Fitting an antibody Fv to a WGR domain-containing protein

The surface covered by this binder belonged to a WGR domain-containing protein from Gammaproteobacteria. It comprised one side of a helix, the neighbouring strands and their loops, and was rich in arginine and lysine.

Target sequence: MATTLIRYQRGTRHYALLLQQDLLGDWTVVKVFGRRNTAKGKILVKAFLDEEQATTYFVQECRRREQRGYELVPPPSTSKMKTEKSK

Starting Fv: VH: EVQLVESGGGLVQPGRSLRLSCTASGFTFSDYIMSWVRQAPGKGLEWVAEIEIKDSNYFTEYAESVKGRFTISRDDSKSIVYLQMNSLRTEDTALYYCTRSRSDMDGDNDDENDYFDVWGKGTTVTVSS VL: DIQMTQSPSSVSASVGDRVTITCRASQQISSGLNWYQQKPGKAPKLLIYAASSLQSGVPSRFSGSGSGTDFTLTISSLQPEDFASYFCQQGYSYPLTFGGGTKVEME

Predicted structure:
Amino acid sequence: MATTLIRYQRGTRHYALLLQQDLLGDWTVVKVFGRRNTAKGKILVKAFLDEEQATTYFVQECRRREQRGYELVPPPSTSKMKTEKSK
Amino acid sequence: EVQLVESGGGLVQPGRSLRLSCTASGFTFSDYIMSWVRQAPGKGLEWVAEIEIKDSNYFTEYAESVKGRFTISRDDSKSIVYLQMNSLRTEDTALYYCTRSRSDMDGDNDDENDYFDVWGKGTTVTVSS
Amino acid sequence: DIQMTQSPSSVSASVGDRVTITCRASQQISSGLNWYQQKPGKAPKLLIYAASSLQSGVPSRFSGSGSGTDFTLTISSLQPEDFASYFCQQGYSYPLTFGGGTKVEME
């Protein structure tokens, strides 16, 4: 199972791109986008014949978000933060 | 009867400051991204700045030509958007339009496209010694 | 930045003529192209968004076509109120940019 998720943000605009490979080998790119705090989000799913076509589309869509001034949203940190109060 | 009415333009010397105001009516102002677009005499149109809504903590973006000198802001309680213009230059001489921005992101299209569906009459800024 | 090149810069035409104005983007912009009309001394008015979608209240003699880099605004039968300047604007990439305009004048 292979899954790549990248999230973008620009102001109230959110855009998530998901490249999926399931256990059956099916390749899709899922686009989830909308504005913060609105019910008007969209989910679009595009299927591809193979990994190369899906990956090419995924990379192009990521590039388009950057060209529109979106900034990458880092995934939540999985590292435990060592936080000690200074005296 | 959606309306945008700009004010605050005038004649100023280079290096001085000016603040433009735009009063909106006929729509829910706090739901819309607002922008300034300018038109120099005998020339085309130039996007200047945009300001998002409260949900983004009023995210702003500027054209490179004005970044660091101009500040866009808004007061949702008064339905006013402002453009504070500092360190004015002769090339800032233009008719300044307040605009309401739209995006196809919220519509039926899956291609993003931003455009200006409502324009005010504009206010003239002349920067001359 | 994406540069928008309009042509022609002006056209002389008569009422009833078919007028075609073109706009070329320096990069691929899909359907992210909008058209505005501006009469002398007036604010621009949105005509067409997303290359071909007609804004509410705009007469059906206006149409837009194109995708990618090449776009066309067509006025099928020019009316007296259509003598104005026309601007394209790409809404695909920041900064948003406008074409230089096309002035449609009475012959």
């Amino acid at each position: 199972m292979a899954t790549t998720l990248i999230r973008y943000q620009r102001g109230t605009r959110h855009y998530a791109l998901l490249l999926q490979q399931d256990l059956l080998g099916d390749w899709t790119v899922v686009k989830v986008f909308g504005r913060r705090n609105t019910a008007k989000g969209k989910i679009l799913v595009k299927a591809f014949l193979d990994e190369e076509q899906a990956t090419t589309y995924f990379v192009q869509e990521c590039r388009r978000r950057e060209q529109r001034g979106y900034e990458l949203v880092p995934p939540p940190s999985t590292s435990k933060m060592k936080t000690e109060k200074s005296k | 009867e959606v309306q945008l009415v700009e004010s605050g333009g005038g004649l100023v010397q280079p290096g001085r400051s000016l603040r433009l105001s735009c009063t909106a009516s006929g729509f829910t102002f706090s739901d819309y991204i607002m922008s300034w677009v300018r038109q120099a005499p005998g020339k085309g149109l130039e996007w200047v700045a945009e300001i998002e809504i409260k949900d983004s903590n009023y995210f702003t973006e500027y054209a490179e030509s004005v970044k660091g000198r101009f500040t866009i802001s808004r007061d949702d309680s008064k339905s006013i958007v402002y453009l504070q213009m500092n360190s004015l230059r002769t090339e800032d001489t233009a008719l300044y339009y307040c605009t309401r921005s739209r995006s196809d992101m919220d519509g039926d299209n899956d291609d993003e496209n931003d455009y200006f569906d409502v324009w005010g009459k504009g206010t003239t800024v002349t920067v001359s010694s | 930045d994406i540069q928008m090149t309009q042509s022609p810069s002006s056209v002389s035409a008569s009422v009833g003529d078919r007028v075609t104005i073109t706009c070329r983007a320096s990069q691929q912009i899909s359907s992210g192209l909008n058209w505005y009309q501006q009469k002398p001394g007036k604010a621009p008015k949105l005509l067409i968004y997303a290359a071909s979608s007609l804004q509410s209240g705009v007469p059906s003699r206006f149409s837009g076509s194109g995708s990618g880099t090449d776009f066309t605004l067509t006025i099928s039968s020019l009316q007296p109120e259509d003598f104005a300047s026309y601007f394209c604007q790409q809404g695909y990439s920041y900064p948003l940019t406008f074409g230089g305009g096309t002035k449609v004048e009475m012959e």

Every structure and binding effect described here was computed rather than measured. Numbering is sequential along each chain. Binder residues carry the prefix VH or VL, and all others belong to the target.

At the start, the acidic CDR-H3 reached across the strands to the helix, CDR-H2 lay against the target near Arg10 and Asn37, and CDR-L3 met the helix around Arg68. Each step mutated the baseline, the best design so far, and was compared with it.

Step 1 combined VH Asp55Tyr, VH Phe59Met and VL Ser93Arg, and with these the binder was predicted to bind far less avidly. VH Asp55 had hydrogen-bonded to Arg36 and Asn37, VH Phe59 had rested against Arg10 and Gly11, and VL Ser93 had bonded to the Gln67 backbone. The variant could not be placed reliably. Extra bulk or an added positive charge may have been responsible, and the baseline stayed.

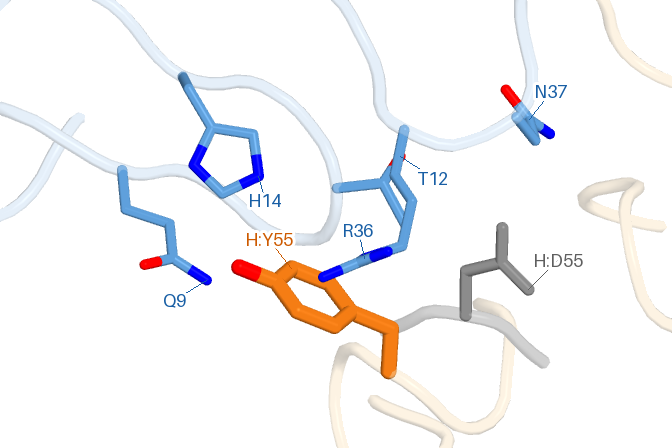
VH Asp55Tyr is shown near Arg36 and Asn37, with the old side chain gray, the new one orange and target residues blue. Each close-up shows one of several predicted models, with close polar atoms joined by dashes; the text goes by what most predictions agree on, which may be fewer bonds.

In step 2, the binder carrying VH Ile53Tyr, VH Asp55Ser and VL Gly32Tyr outperformed the baseline in predicted binding. VH Tyr53 kept the contact with Thr12 and added hydrogen bonds to Arg35 and Asn37, which an isoleucine side chain cannot make. VH Ser55 still touched Asn37 but lacked the aspartate's hydrogen bonds. VL Tyr32 lay against Arg64, where glycine had made no lasting contact. The added contacts probably outweighed the losses, which included the salt bridge from VH Glu52 to Arg13. All three mutations were carried forward.

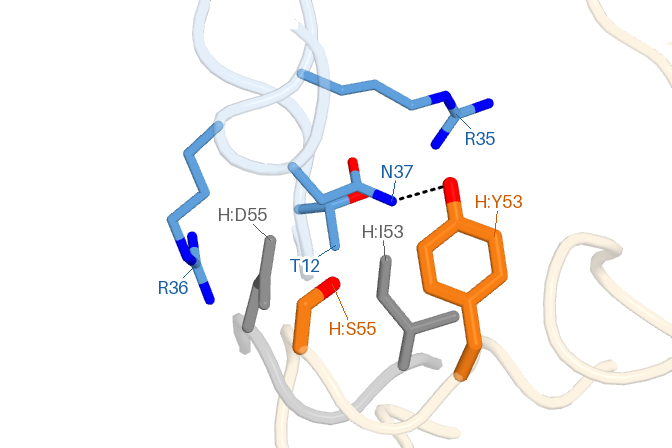
VH Asp55Ser and VH Ile53Tyr are shown with target Thr12, Arg35 and Asn37.

Once VL Tyr94Leu was introduced in step 3, binding was expected to fall far below the baseline. The tyrosine had leaned on Arg10 and Arg68 while its backbone bonded to that of Gln67. The leucine variant gave no trustworthy complex, perhaps because a branched aliphatic side chain cannot offer arginine the flat face of a ring.

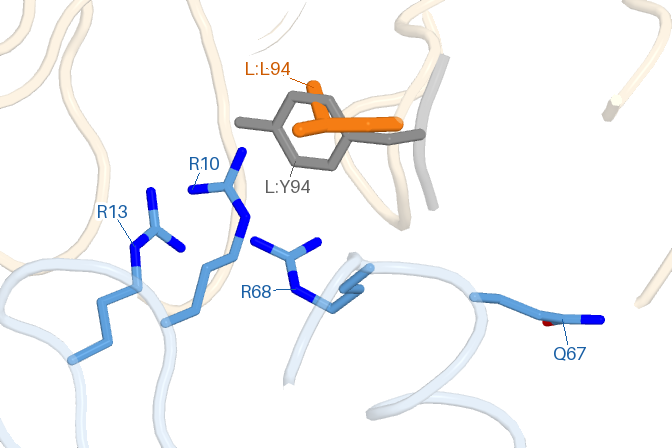
VL Tyr94Leu is overlaid on the earlier pose near target Arg10, Gln67 and Arg68.

Step 4 brought VH Met105Asp, VH Asp106Gln and VH Glu112Asp, which were expected to weaken the complex greatly. VH Met105 had covered Arg13, Phe33 and Gly34, VH Asp106 had paired with Arg35, and VH Glu112 had formed salt bridges with Arg13, Arg65 and Arg68. No dependable arrangement emerged. Net charge was unchanged, so the likely problems were lost nonpolar packing and acids of the wrong position or reach.

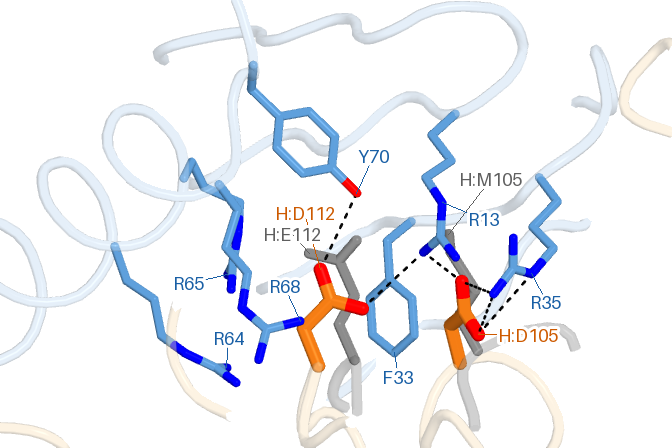
VH Glu112Asp and VH Met105Asp are shown with target Arg13, Phe33, Arg65 and Arg68.

With VH Ile33Thr, VH Glu112Asp and VL Tyr94Leu in step 5, the binder was predicted to hold the target much less tightly. VH Ile33 had only grazed Arg35, whereas the other two residues had both engaged Arg68. The variant's position was uncertain. Since VL Tyr94Leu had been very costly alone, this step said little about its companions.

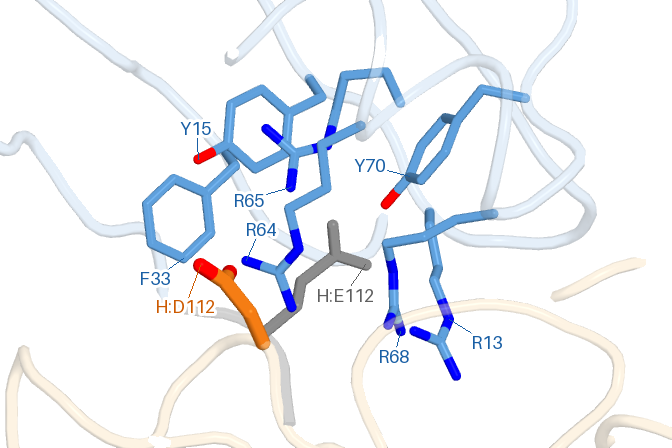
VH Glu112Asp is overlaid on the earlier pose near target Arg13, Arg65, Arg68 and Tyr70.

In step 6, the binder carrying VL Gly91Glu surpassed the baseline in computed binding. Glycine had offered only a backbone hydrogen bond to Arg68. Glutamate kept it and added both a backbone hydrogen bond and a salt bridge to Arg64. Elsewhere, VH Glu52 paired with Arg10 and Arg13, while VH Glu50 let go of Arg10. Placing a carboxylate beside the basic helix plausibly explained the gain, and this variant became the baseline.

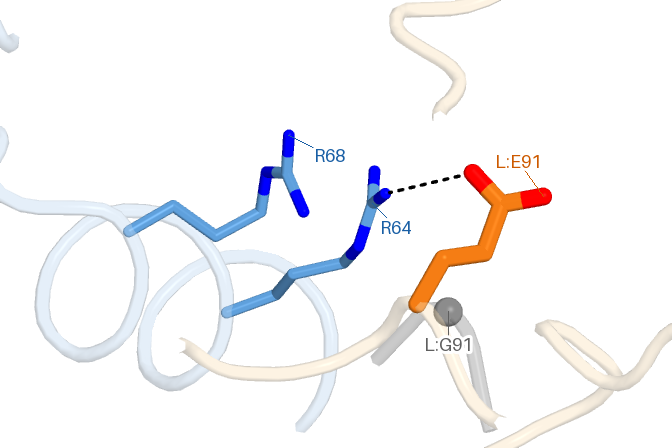
VL Gly91Glu is shown with target Arg64 and Arg68, the old binder overlaid on the new pose.

When step 7 introduced VH Ile33Ala, VH Asp111Ser and VL Tyr92Trp, binding was expected to decrease sharply. VH Ile33 had been marginal, but VH Asp111 had bonded to Tyr15 and paired with Lys31, despite lying near the like-charged Glu61. VL Tyr92 had stretched along the helix from Gln60 to Gln67. Lost polar contacts may have mattered, although no reliable structure was available to show it.

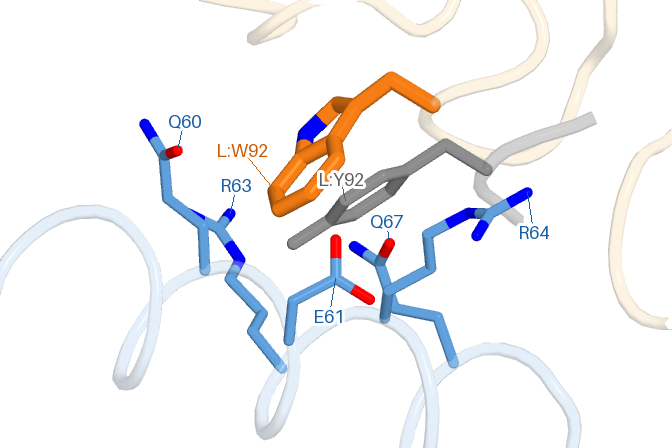
VL Tyr92Trp is shown with target Gln60, Arg63, Arg64 and Gln67.

Step 8 joined VH Asp106Gln, VL Ser30Tyr and VL Ser93Thr, which were expected to destabilize the complex severely. VH Asp106 no longer had a persistent partner, VL Ser30 had merely brushed Tyr57, Gln60 and Glu61, and VL Ser93 had hydrogen-bonded to Gln67. The variant found no convincing placement. Crowding at the helix was possible, but the contacts did not explain so large a loss.

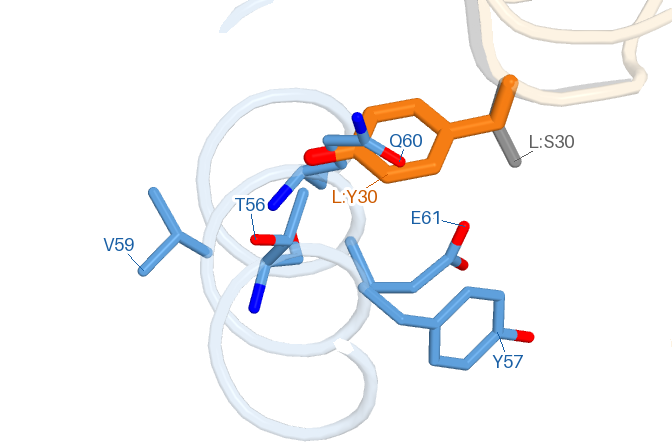
VL Ser30Tyr is overlaid on the earlier pose near target Tyr57, Gln60 and Glu61.

With VL Tyr92Trp alone in step 9, the binder was predicted to bind less avidly. Tryptophan still covered Gln60, Arg63, Arg64 and Gln67, but the tyrosine's hydrogen bonds to the backbone of Gln60 and Arg64 disappeared. VH Met105 also slipped off Phe33 and Gly34. A larger ring apparently could not make up for the missing hydroxyl.

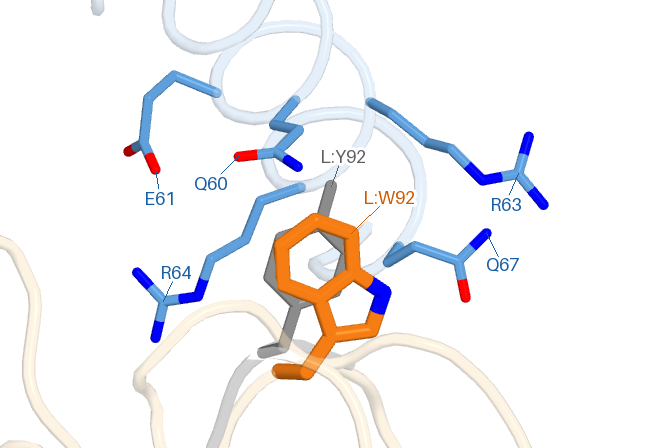
VL Tyr92Trp is shown beside target Gln60, Arg63, Arg64 and Gln67.

In step 10, the binder carrying VH Phe59Ile fell far short of the baseline in predicted binding. Phenylalanine had lain against Arg10, and the variant could not be positioned with confidence. Because isoleucine is also hydrophobic, the result suggested a need for the ring itself, which can form a cation-pi interaction with arginine.

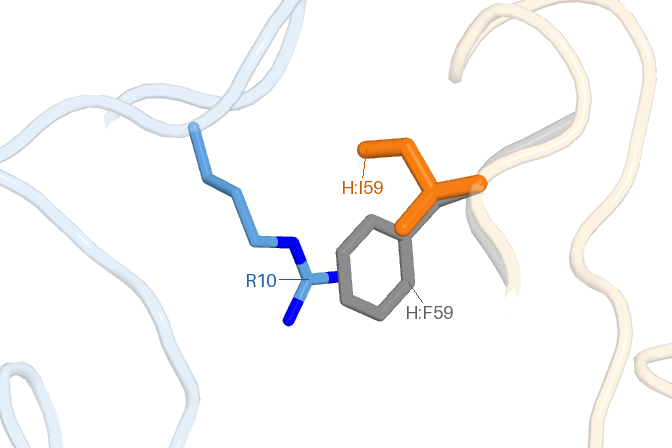
VH Phe59Ile is overlaid on the earlier pose beside target Arg10.

Once VH Asp114Tyr was made in step 11, binding was expected to drop steeply. Tyrosine still touched Arg68, but the aspartate's salt bridge to it was gone, as was the one from VH Asp104 to Arg13. At this position, packing against arginine seemed a poor substitute for balancing its charge.

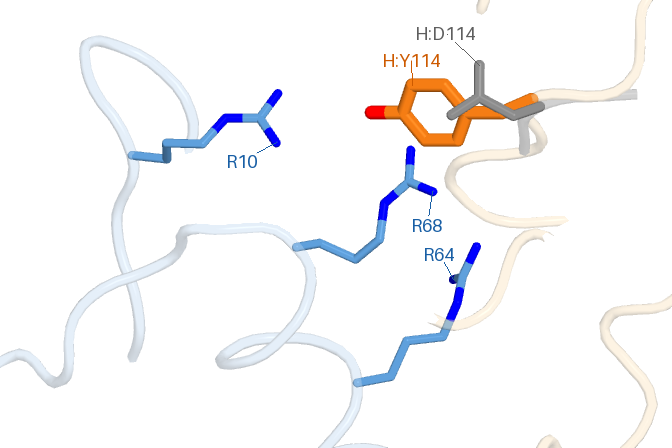
VH Asp114Tyr is shown with target Arg10, Arg64 and Arg68.

Step 12 combined VH Tyr53Ser, VH Met105Asp and VL Tyr32Arg, which were expected to leave the complex much weaker. VH Tyr53 had bonded to Arg13 and Arg35, VH Met105 had nestled among Phe33, Gly34, Arg35, Lys40 and Gly41, and VL Tyr32 had engaged Glu61 and Arg64. No credible binding mode remained, possibly because packing was disturbed in three loops at once.

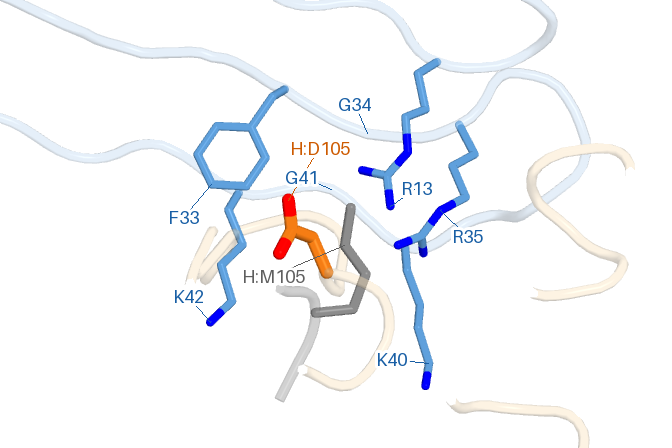
VH Met105Asp is overlaid on the earlier pose near target Phe33, Gly34, Arg35 and Lys40.

With VL Tyr32Gly in step 13, the binder was predicted to grip the target far less firmly. Returning to the starting residue removed a side chain that had hydrogen-bonded to Glu61 and rested on Glu61 and Arg64, and the complex became uncertain. This isolated one mutation from step 2 and indicated that the baseline now depended on that tyrosine.

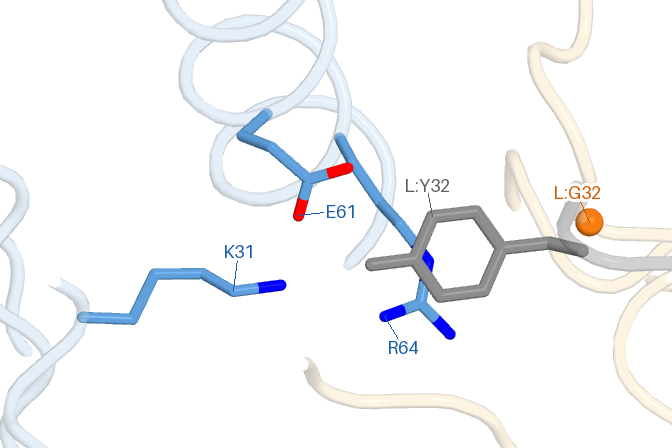
VL Tyr32Gly is overlaid on the earlier pose near target Lys31, Glu61 and Arg64.

In step 14, the binder carrying VH Phe59Glu underperformed the baseline in modelled binding by a wide margin. Glutamate might in principle have replaced the ring's contact with Arg10 by a salt bridge, yet no reliable complex appeared. Together with the isoleucine result, this pointed to aromatic shape as the requirement.

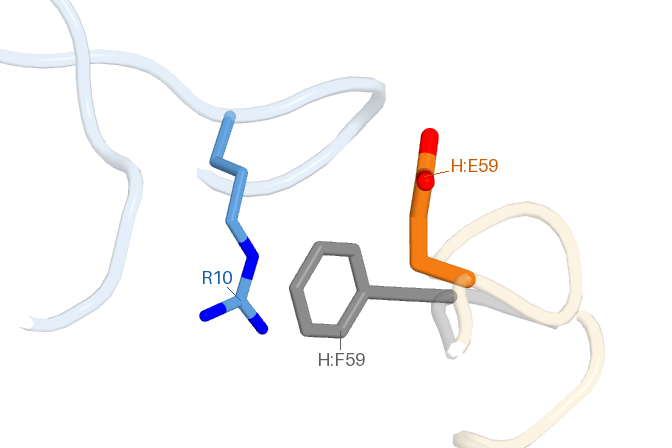
VH Phe59Glu is overlaid on the earlier pose beside target Arg10.

When step 15 introduced VH Phe59Pro, VH Asp110Gln and VL Tyr92Trp, binding was expected to decrease greatly. VH Pro59 lost touch with Arg10, while VH Gln110 gained a backbone hydrogen bond to Lys42, which the aspartate had only skimmed. VL Trp92 stayed on the helix, bonding to Arg64 and Gln67 but no longer to Gln60. The loss exceeded that from VL Tyr92Trp alone, consistent with a further cost for removing the VH Phe59 ring.

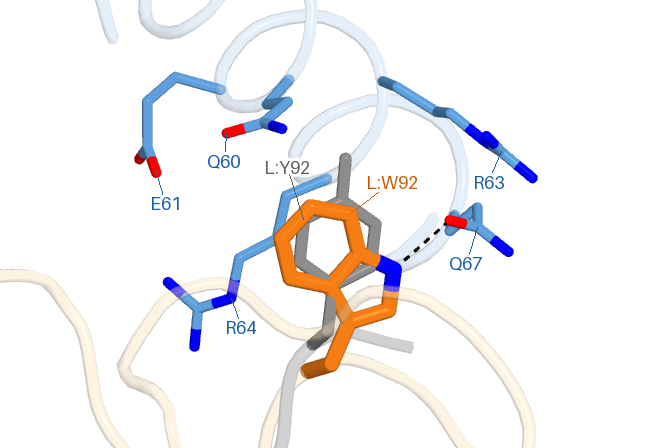
VL Tyr92Trp is shown near target Gln60, Arg64 and Gln67.

Step 16 brought VH Met105Asp, VH Asp111Asn and VL Glu91Gly, which were expected to weaken the complex severely. They removed the methionine lying on Phe33 and the charges that had paired with Lys31 and Arg64. The variant had no well-defined placement, and the three effects could not be separated.

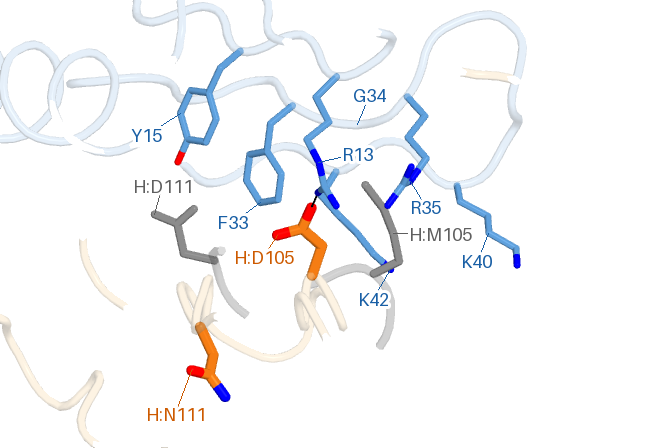
VH Met105Asp and VH Asp111Asn are shown with target Tyr15, Phe33 and Arg35.

With VL Tyr32His in step 17, the binder was predicted to bind much less avidly. Histidine touched and hydrogen-bonded to Arg64 but lost the tyrosine's contacts with Glu61, and several VH salt bridges rearranged. Like glycine, it was probably too short to span both helix residues.

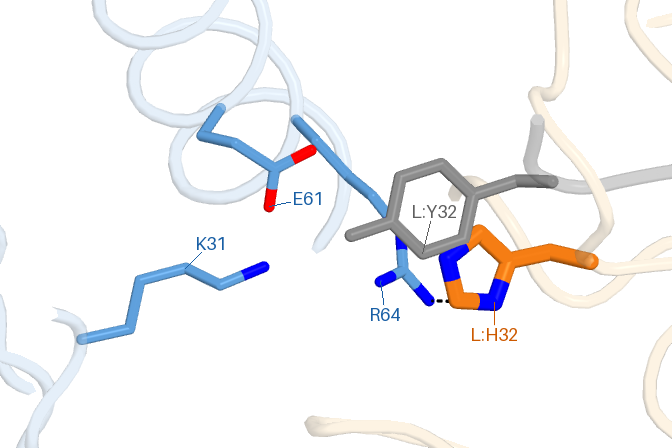
VL Tyr32His is shown with target Lys31, Glu61 and Arg64.

In step 18, the binder carrying VH Glu52Phe, VH Asn57Ser and VH Asn109Tyr trailed the baseline in predicted binding. Where both asparagines had been peripheral, VH Ser57 bonded to Thr12 and VH Tyr109 settled against Gly41 and Lys42. VH Phe52, however, made only glancing contact in place of salt bridges to Arg10 and Arg13, and VH Tyr53 left Arg35. These losses presumably outweighed the gains.

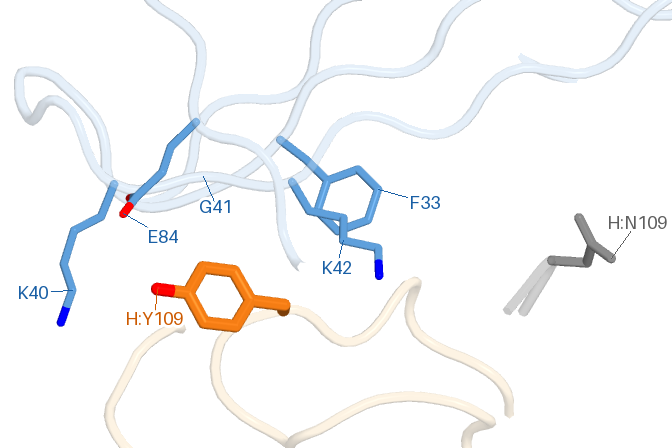
VH Asn109Tyr is shown near target Gly41 and Lys42, the old binder overlaid on the new pose.

The best design was therefore the step 6 variant, carrying VH Ile53Tyr, VH Asp55Ser, VL Gly32Tyr and VL Gly91Glu. Its predicted binding was far better than that of the start, although its interface was modelled with only moderate confidence.

Final Fv: VH: EVQLVESGGGLVQPGRSLRLSCTASGFTFSDYIMSWVRQAPGKGLEWVAEIEYKSSNYFTEYAESVKGRFTISRDDSKSIVYLQMNSLRTEDTALYYCTRSRSDMDGDNDDENDYFDVWGKGTTVTVSS VL: DIQMTQSPSSVSASVGDRVTITCRASQQISSYLNWYQQKPGKAPKLLIYAASSLQSGVPSRFSGSGSGTDFTLTISSLQPEDFASYFCQQEYSYPLTFGGGTKVEME

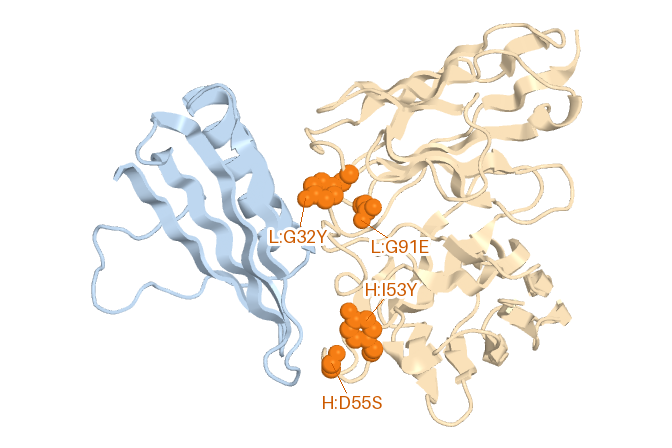
The final complex is shown with the target pale blue, the binder pale orange and the side chains that differ from the start as orange spheres.

Overall, the predictions favored well-placed acids and aromatic rings against this basic surface. Single mutations supported glutamate at VL 91 for Arg64 and aspartate at VH 114 for Arg68. They also supported phenylalanine at VH 59 against Arg10, and tyrosines at VL 32, VL 92 and VL 94, which both packed and hydrogen-bonded along the helix. Combined mutations gave weaker support for the acids VH Glu52, VH Asp111 and VH Glu112, for VH Tyr53 beside Arg35, and for nonpolar VH Met105 over Phe33.

The predictions disfavored trading these rings for aliphatic side chains, or changing ring type at VL 32 or VL 92. Nor were acids and rings interchangeable as partners for arginine, since an acid at VH 59 and a ring at VH 114 each carried a large predicted cost.